An arginine on a loop, with a phenylalanine beside it, marked one side of this binding site on an N-acetylmuramoyl-L-alanine amidase from Eubacteriales. An alanine-rich helix lined another. The starting design was a 63-residue minibinder that met both through its strands and loops.

Target sequence, possibly a single domain: MQIRYIVLHGIADGETARQHAAHAASAAMGRSLHYYVDQTEVQQSVHDRFIAWHCGTRGVYYHPYCRNENSIGVALCGQMQTERRRFAPSVIHNAQALVRALMARYDIPAEHVLRHYDVTHKTCPAPFVECAACWTAIPDRTCAYPDIRTKITNHSFIRKKDKNTPKVDCFRRISI

Starting binder: QKYTYDEALSILRNNPEFREIPVINEIPKGVRLRRFESDKYLISVAEYPDGTVFIKTNKAWPQ

Predicted starting complex, target first:
């Protein structure tokens, strides 16, 4: 199984990448992302060598191939432009830098950079679902500021099975 | 809840497949959190102030 896709998510609550990575590490939430990006930094919550639980569904998959098991999950968070319900330009810039680095690292074409919406039809990231033209800027390889130097910090965590266990993480039985 | 926090840690610390690793992300106030990894799994054990224990597992990519 290879990493084939990058899936963008949005969290529109104003909290930082650091706060979200902390919540994901310890919270009962059924979701985990590899990366959280805000206006100042990139936080890695789950190392790329582990599968994060970011784009599963109890319903229908709308993308024929992209799944948790072949994708990197990236959440945009932090500063929002209140009037337009959009992420601040600095959040977008940092997300583009990270996405380009991941595209290069895993040989991922622009067509394989998806919204969570493209996989499950959840309205996520909401700014890029509500404005499709805004979305096309993220996988663009021609960046006005192609600085890929971002702070990336390691490790965090996710629930094992969300689909069949609402809000409760399962302890994986460790057989001896 | 199947295990207490201390029971879950004991099981993982006594299993030679797993290595305890540093938690480098901030931890929410009042929460305890420990992390373990093996070649196949990343496991997180958390306890909230009300005593609720969560255990999260991420599978590794096949190498």

All structures and binding outcomes here came from computation, not experiment. Each trial mutated the best design so far, called the parent.

## Trial 1: positions 35 and 63

With R to K at position 35 and Q to M at position 63, the binder was predicted to hold the target about as tightly as the parent. Strand residue 35 stayed positive and only grazed the target, at A25 and now S45. Loop residue 63 made no lasting contact in either form. Neither mutation was kept.

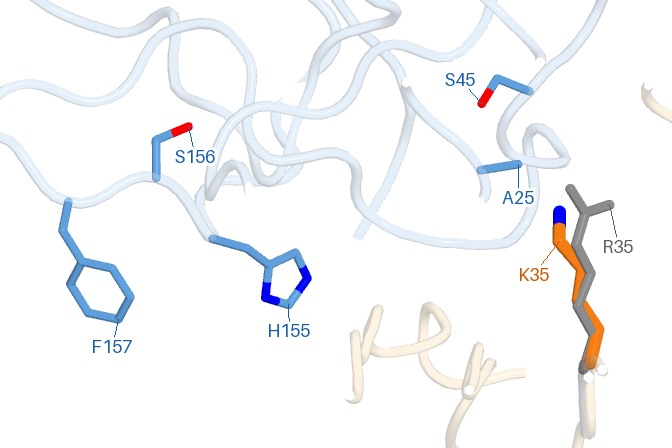
R to K at binder position 35 is shown near target A25 and S45, with the old side chain gray, the new one orange and target residues blue. In every panel, a dashed line is a polar contact in that particular model; the description keeps to bonds found in a majority of the models.

## Trial 2: position 44

After S to D at position 44, the complex was expected to form less readily. The serine, on the second strand, had only brushed target A25, and the variant could not be placed reliably. A charge may have been unwelcome beside that nonpolar residue. The serine stayed.

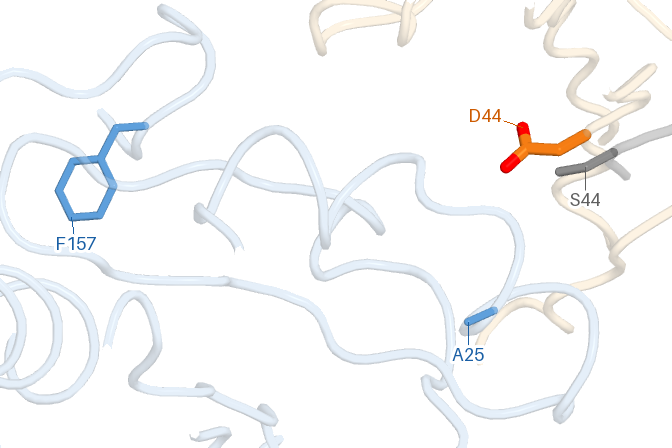
S to D at binder position 44 is shown with target A25 and F157.

## Trial 3: position 25

The variant with N to D at position 25 was modelled as a weaker binder and was dropped. The loop asparagine had rested on target A21 and hydrogen-bonded to target Q43. Aspartate has a similar shape but carries a negative charge, a possible cause, although the variant's placement was too uncertain to tell.

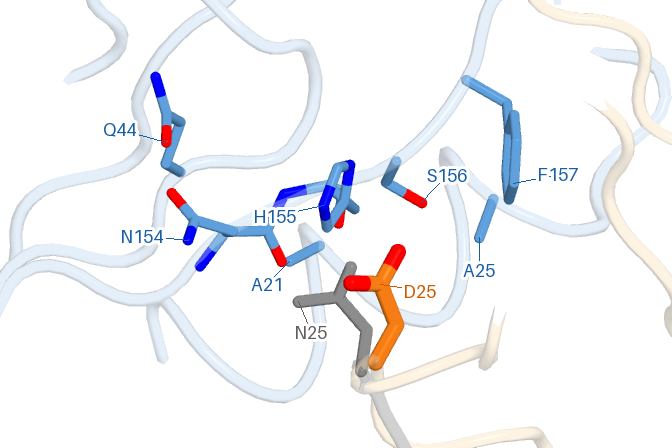
N to D at binder position 25 is overlaid on the parent's pose, near target A21, A25 and Q44.

## Trial 4: position 55

I to H at position 55 probably made no real difference to predicted affinity. The isoleucine, on the third strand, had no persistent target contact to lose. The variant's binding geometry was uncertain, however, so this was weak evidence of tolerance. The parent was retained.

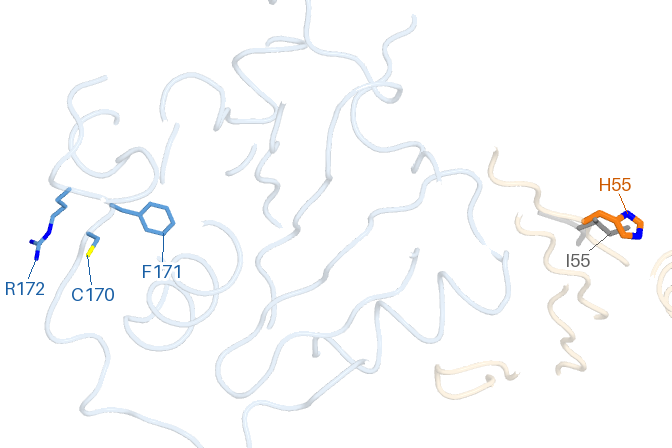
I to H at binder position 55 is shown with target C170, F171 and R172.

## Trial 5: position 39

Following D to E at position 39, the modelled grip matched the parent's. Both loop residues hydrogen-bonded to target R49 through their backbone, which may explain why side-chain length mattered little. Elsewhere, binder P28 and W61 lost some packing, while binder R19 no longer sat near the like charge of target R49. The mutation was not adopted.

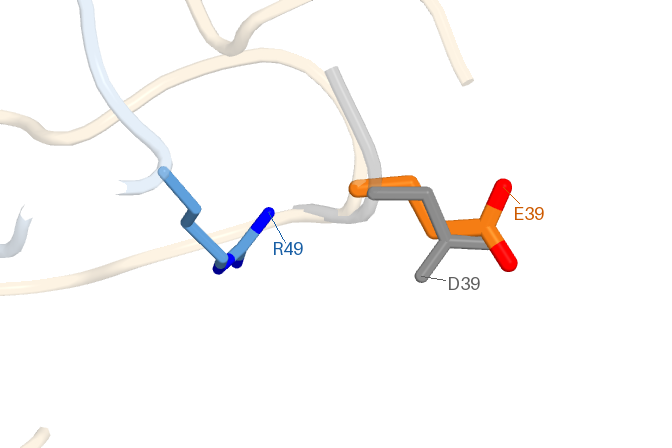
D to E at binder position 39 is shown beside target R49.

## Trial 6: position 46

With A to S at position 46, the complex was predicted to form more readily. The alanine, on the second strand, had packed against target S26. Serine kept that contact and added a hydrogen bond to the S26 backbone. A hydroxyl gained for little extra bulk plausibly outweighed the loss of a backbone hydrogen bond between binder T57 and target W53. This variant became the parent.

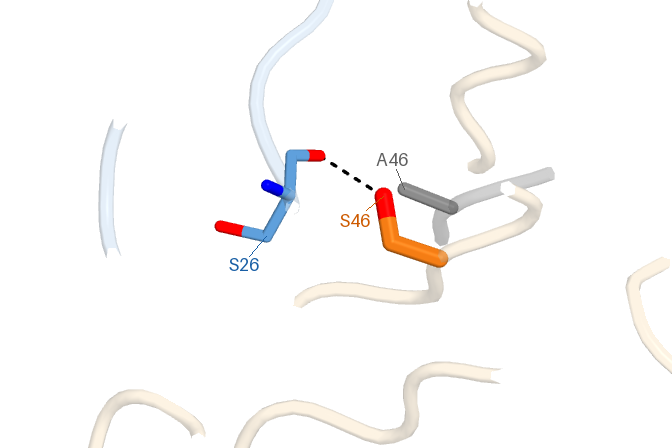
A to S at binder position 46 is shown against target S26.

## Trial 7: position 61

The variant with W to R at position 61 behaved in the model as a greatly improved binder. The tryptophan, in the C-terminal loop, had lain against target M1, Q2, I3, R49, I51 and N70. Arginine packed on target I3, R49 and F50 and preserved the backbone pairing with R49. It also hydrogen-bonded to target H34 and to the backbones of D48, E69 and S71, while binder P62 gained a backbone bond to target M1.

Arginine's flexible stem ends in a group rich in hydrogen-bond donors, which probably satisfied acceptors that the indole ring could not. The mutation was carried forward.

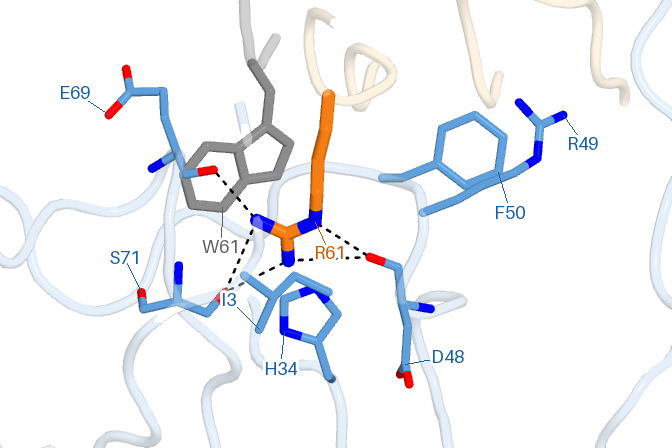
W to R at binder position 61 is shown among target I3, H34, D48, R49, F50, E69 and S71.

## Trial 8: position 37

E to D at position 37 most likely left computed affinity unchanged. The shorter acid on the first strand still formed a salt bridge with target R49, although the binder shifted on the target. Either length apparently served, and the glutamate was kept.

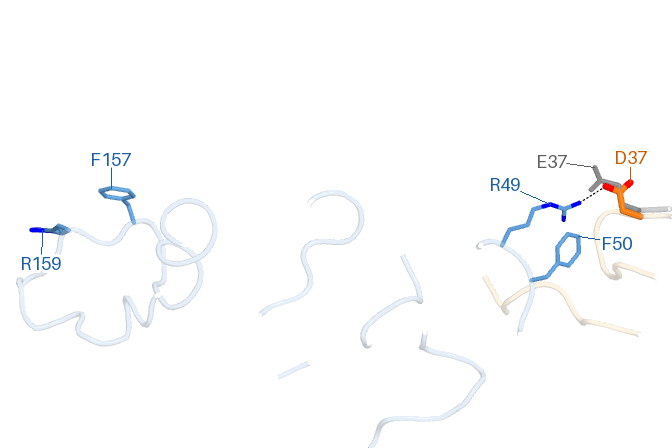
E to D at binder position 37 is shown near target R49 and F50.

## Trial 9: position 60

After A to I at position 60, the binder was predicted to hold on more loosely. Both loop residues touched target F50, but binder S38 and D39 lost their backbone hydrogen bonds to target R49, and binder R61 lost its packing on F50. The bulkier side chain may have pushed its neighbours away. Alanine remained.

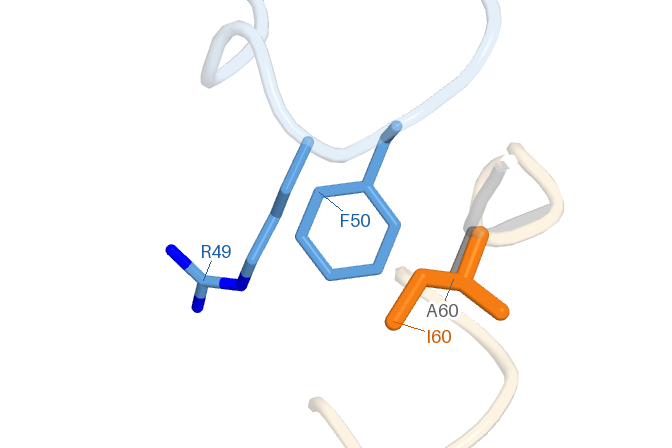
A to I at binder position 60 is shown beside target R49 and F50.

## Trial 10: positions 26 and 33

Given E to I at position 26 and L to E at position 33, the complex was expected to form less readily. Loop residue 26 still touched target R18 but lost its salt bridge. Strand residue 33 exchanged packing on target A25 and S26 for contact with H23 and hydrogen bonds to the H23 and A24 backbones. The binder shifted, and its P28 left target A22. Replacing leucine with a charge against this helix may have been costly, but the mutations were not separated. Both were discarded.

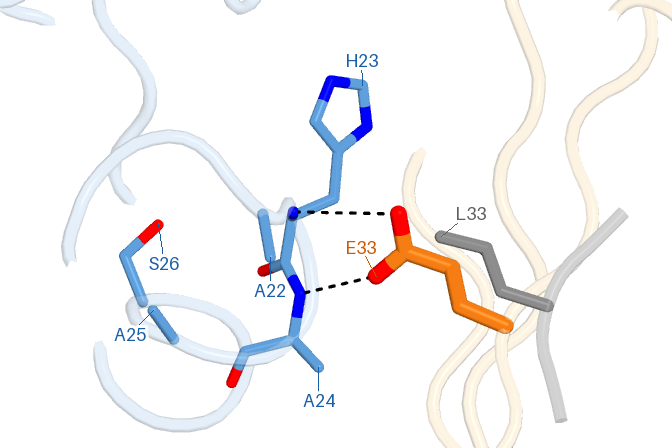
L to E at binder position 33 is shown along target A22 to S26.

## Trial 11: positions 54 and 57

The variant with F to S at position 54 and T to V at position 57 was modelled as equivalent to the parent. On the third strand, serine still touched target A28, and valine skimmed target W53 as threonine had. Binder Y48 traded a hydrogen bond to target S26 for bonds to the S26 and A28 backbones. The phenyl ring seemed dispensable in this pairing, but the parent stood.

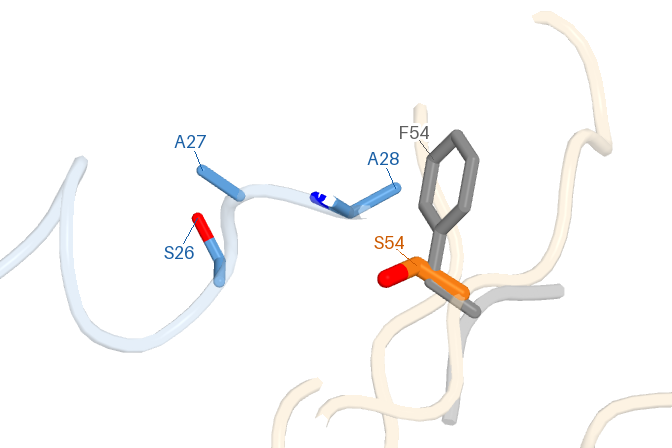
F to S at binder position 54 is shown near target S26, A27 and A28.

## Trial 12: positions 52 and 58

T to R at position 52 with N to H at position 58 brought a probable gain in predicted affinity. Both lay on the third strand, where residue 52 had no stable target contact before or after. Histidine kept the asparagine's packing on target V46 but hydrogen-bonded to target S32 instead of the I51 backbone. Binder R61 also gained a bond to the target F50 backbone. These new bonds may have helped, though neither mutation could be credited alone. Both entered the parent.

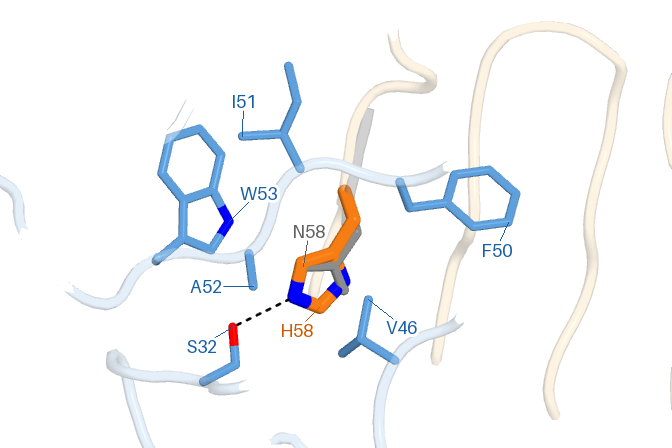
N to H at binder position 58 is shown among target S32, V46 and I51.

## Trial 13: position 25

With N to S at position 25, the binder's predicted hold was about as tight as before. Asparagine had packed on target A21 and A25 and hydrogen-bonded to Q43 and the Q44 backbone. Serine made only glancing contacts, but the binder shifted, bringing its L42 onto target V46 and its K56 to the target R31 backbone. Since the asparagine's bonds were replaceable, charge looked the likelier problem with aspartate. Asparagine was retained.

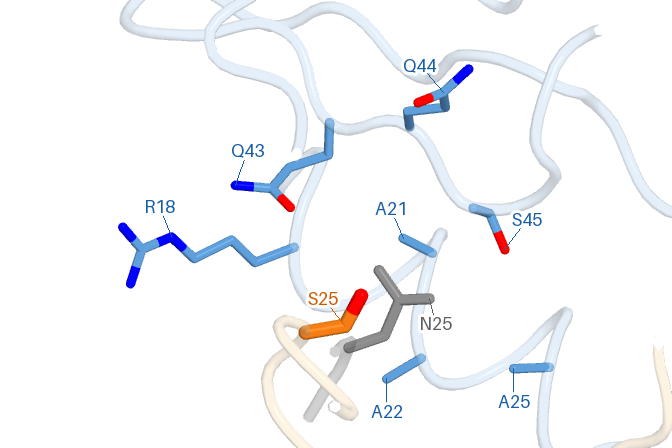
N to S at binder position 25 is shown near target R18, A21, A22 and Q43.

## Trial 14: position 26

After E to Q at position 26, the complex was computed to form just as readily. Glutamine packed on target R18 without the salt bridge, and binder H58 gained contact with target W53. The bridge appeared to contribute little, so its loss alone probably did not explain trial 10. The parent was unchanged.

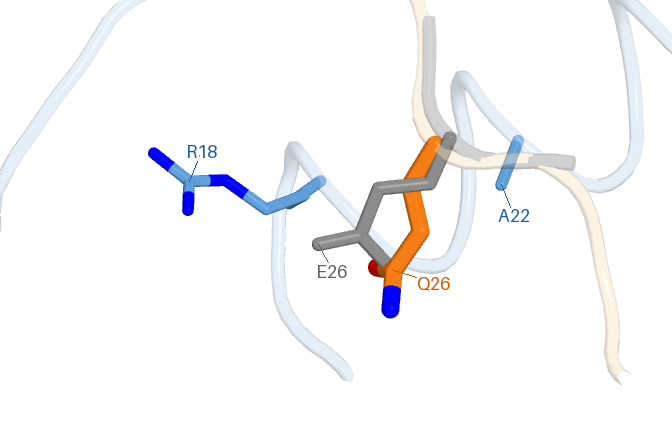
E to Q at binder position 26 is shown with target R18 and A22.

## Trial 15: positions 46 and 60

The variant with S to K at position 46 and A to Y at position 60 was predicted to be a severely compromised binder. Lysine gave up the serine's contacts with target S26 and bonded to target H23 instead, while tyrosine spread over target R49 and F50. The binder shifted, pulling its P28 and L33 off target A22 and A25. Crowding was plausible at either position, and neither mutation was kept.

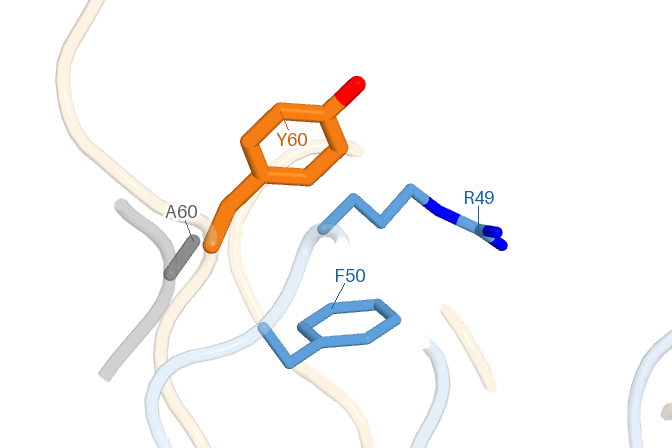
A to Y at binder position 60 is shown against target R49 and F50.

## Trial 16: position 59

K to R at position 59 probably had no real effect on modelled affinity. Arginine kept the strand's backbone pairing with target I51, and added packing on I51 and a salt bridge with target E69. The contacts did not explain why this brought no gain. Lysine stayed.

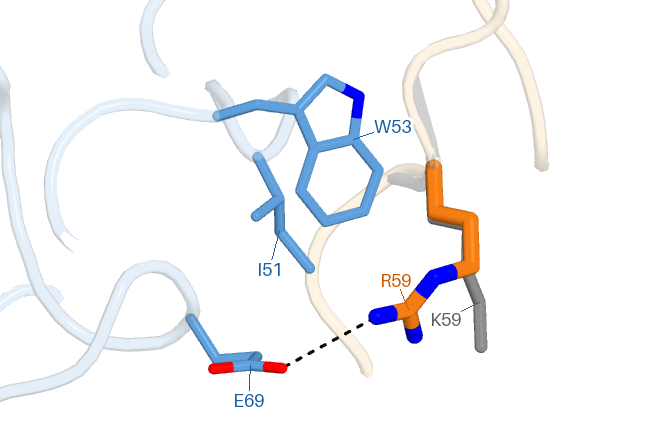
K to R at binder position 59 is shown with target I51, W53 and E69.

## What the predictions favored

The best design came from trial 12 and was predicted to bind far better than the start, with a confidently modelled interface. It carried A to S at position 46, T to R at position 52, N to H at position 58 and W to R at position 61.

Final binder: QKYTYDEALSILRNNPEFREIPVINEIPKGVRLRRFESDKYLISVSEYPDGRVFIKTHKARPQ

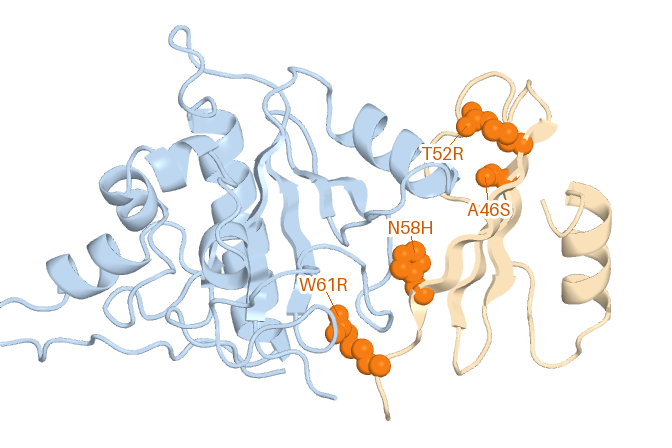
The final complex is shown with the target pale blue, the binder pale orange and the mutated side chains as orange spheres.

Above all, the predictions favored arginine at binder position 61, hydrogen-bonding to target H34 and the backbone around R49 and E69. They favored serine at 46 against target S26, alanine at 60 against target F50, and histidine at 58 near target S32, this last tested only alongside arginine at 52. Backbone bonds from binder positions 59 and 61 to target I51 and R49 supported the interface. Either acid at binder position 37 suited target R49, while binder P28 and L33 supplied nonpolar packing on the helix.

The predictions discouraged aspartate at binder positions 25 and 44 and added bulk at 60. On the evidence of paired mutations only, they also discouraged glutamate at 33 and lysine at 46. Overall, they favored small residues where the surfaces met closely and hydrogen-bond donors that could reach the target's backbone.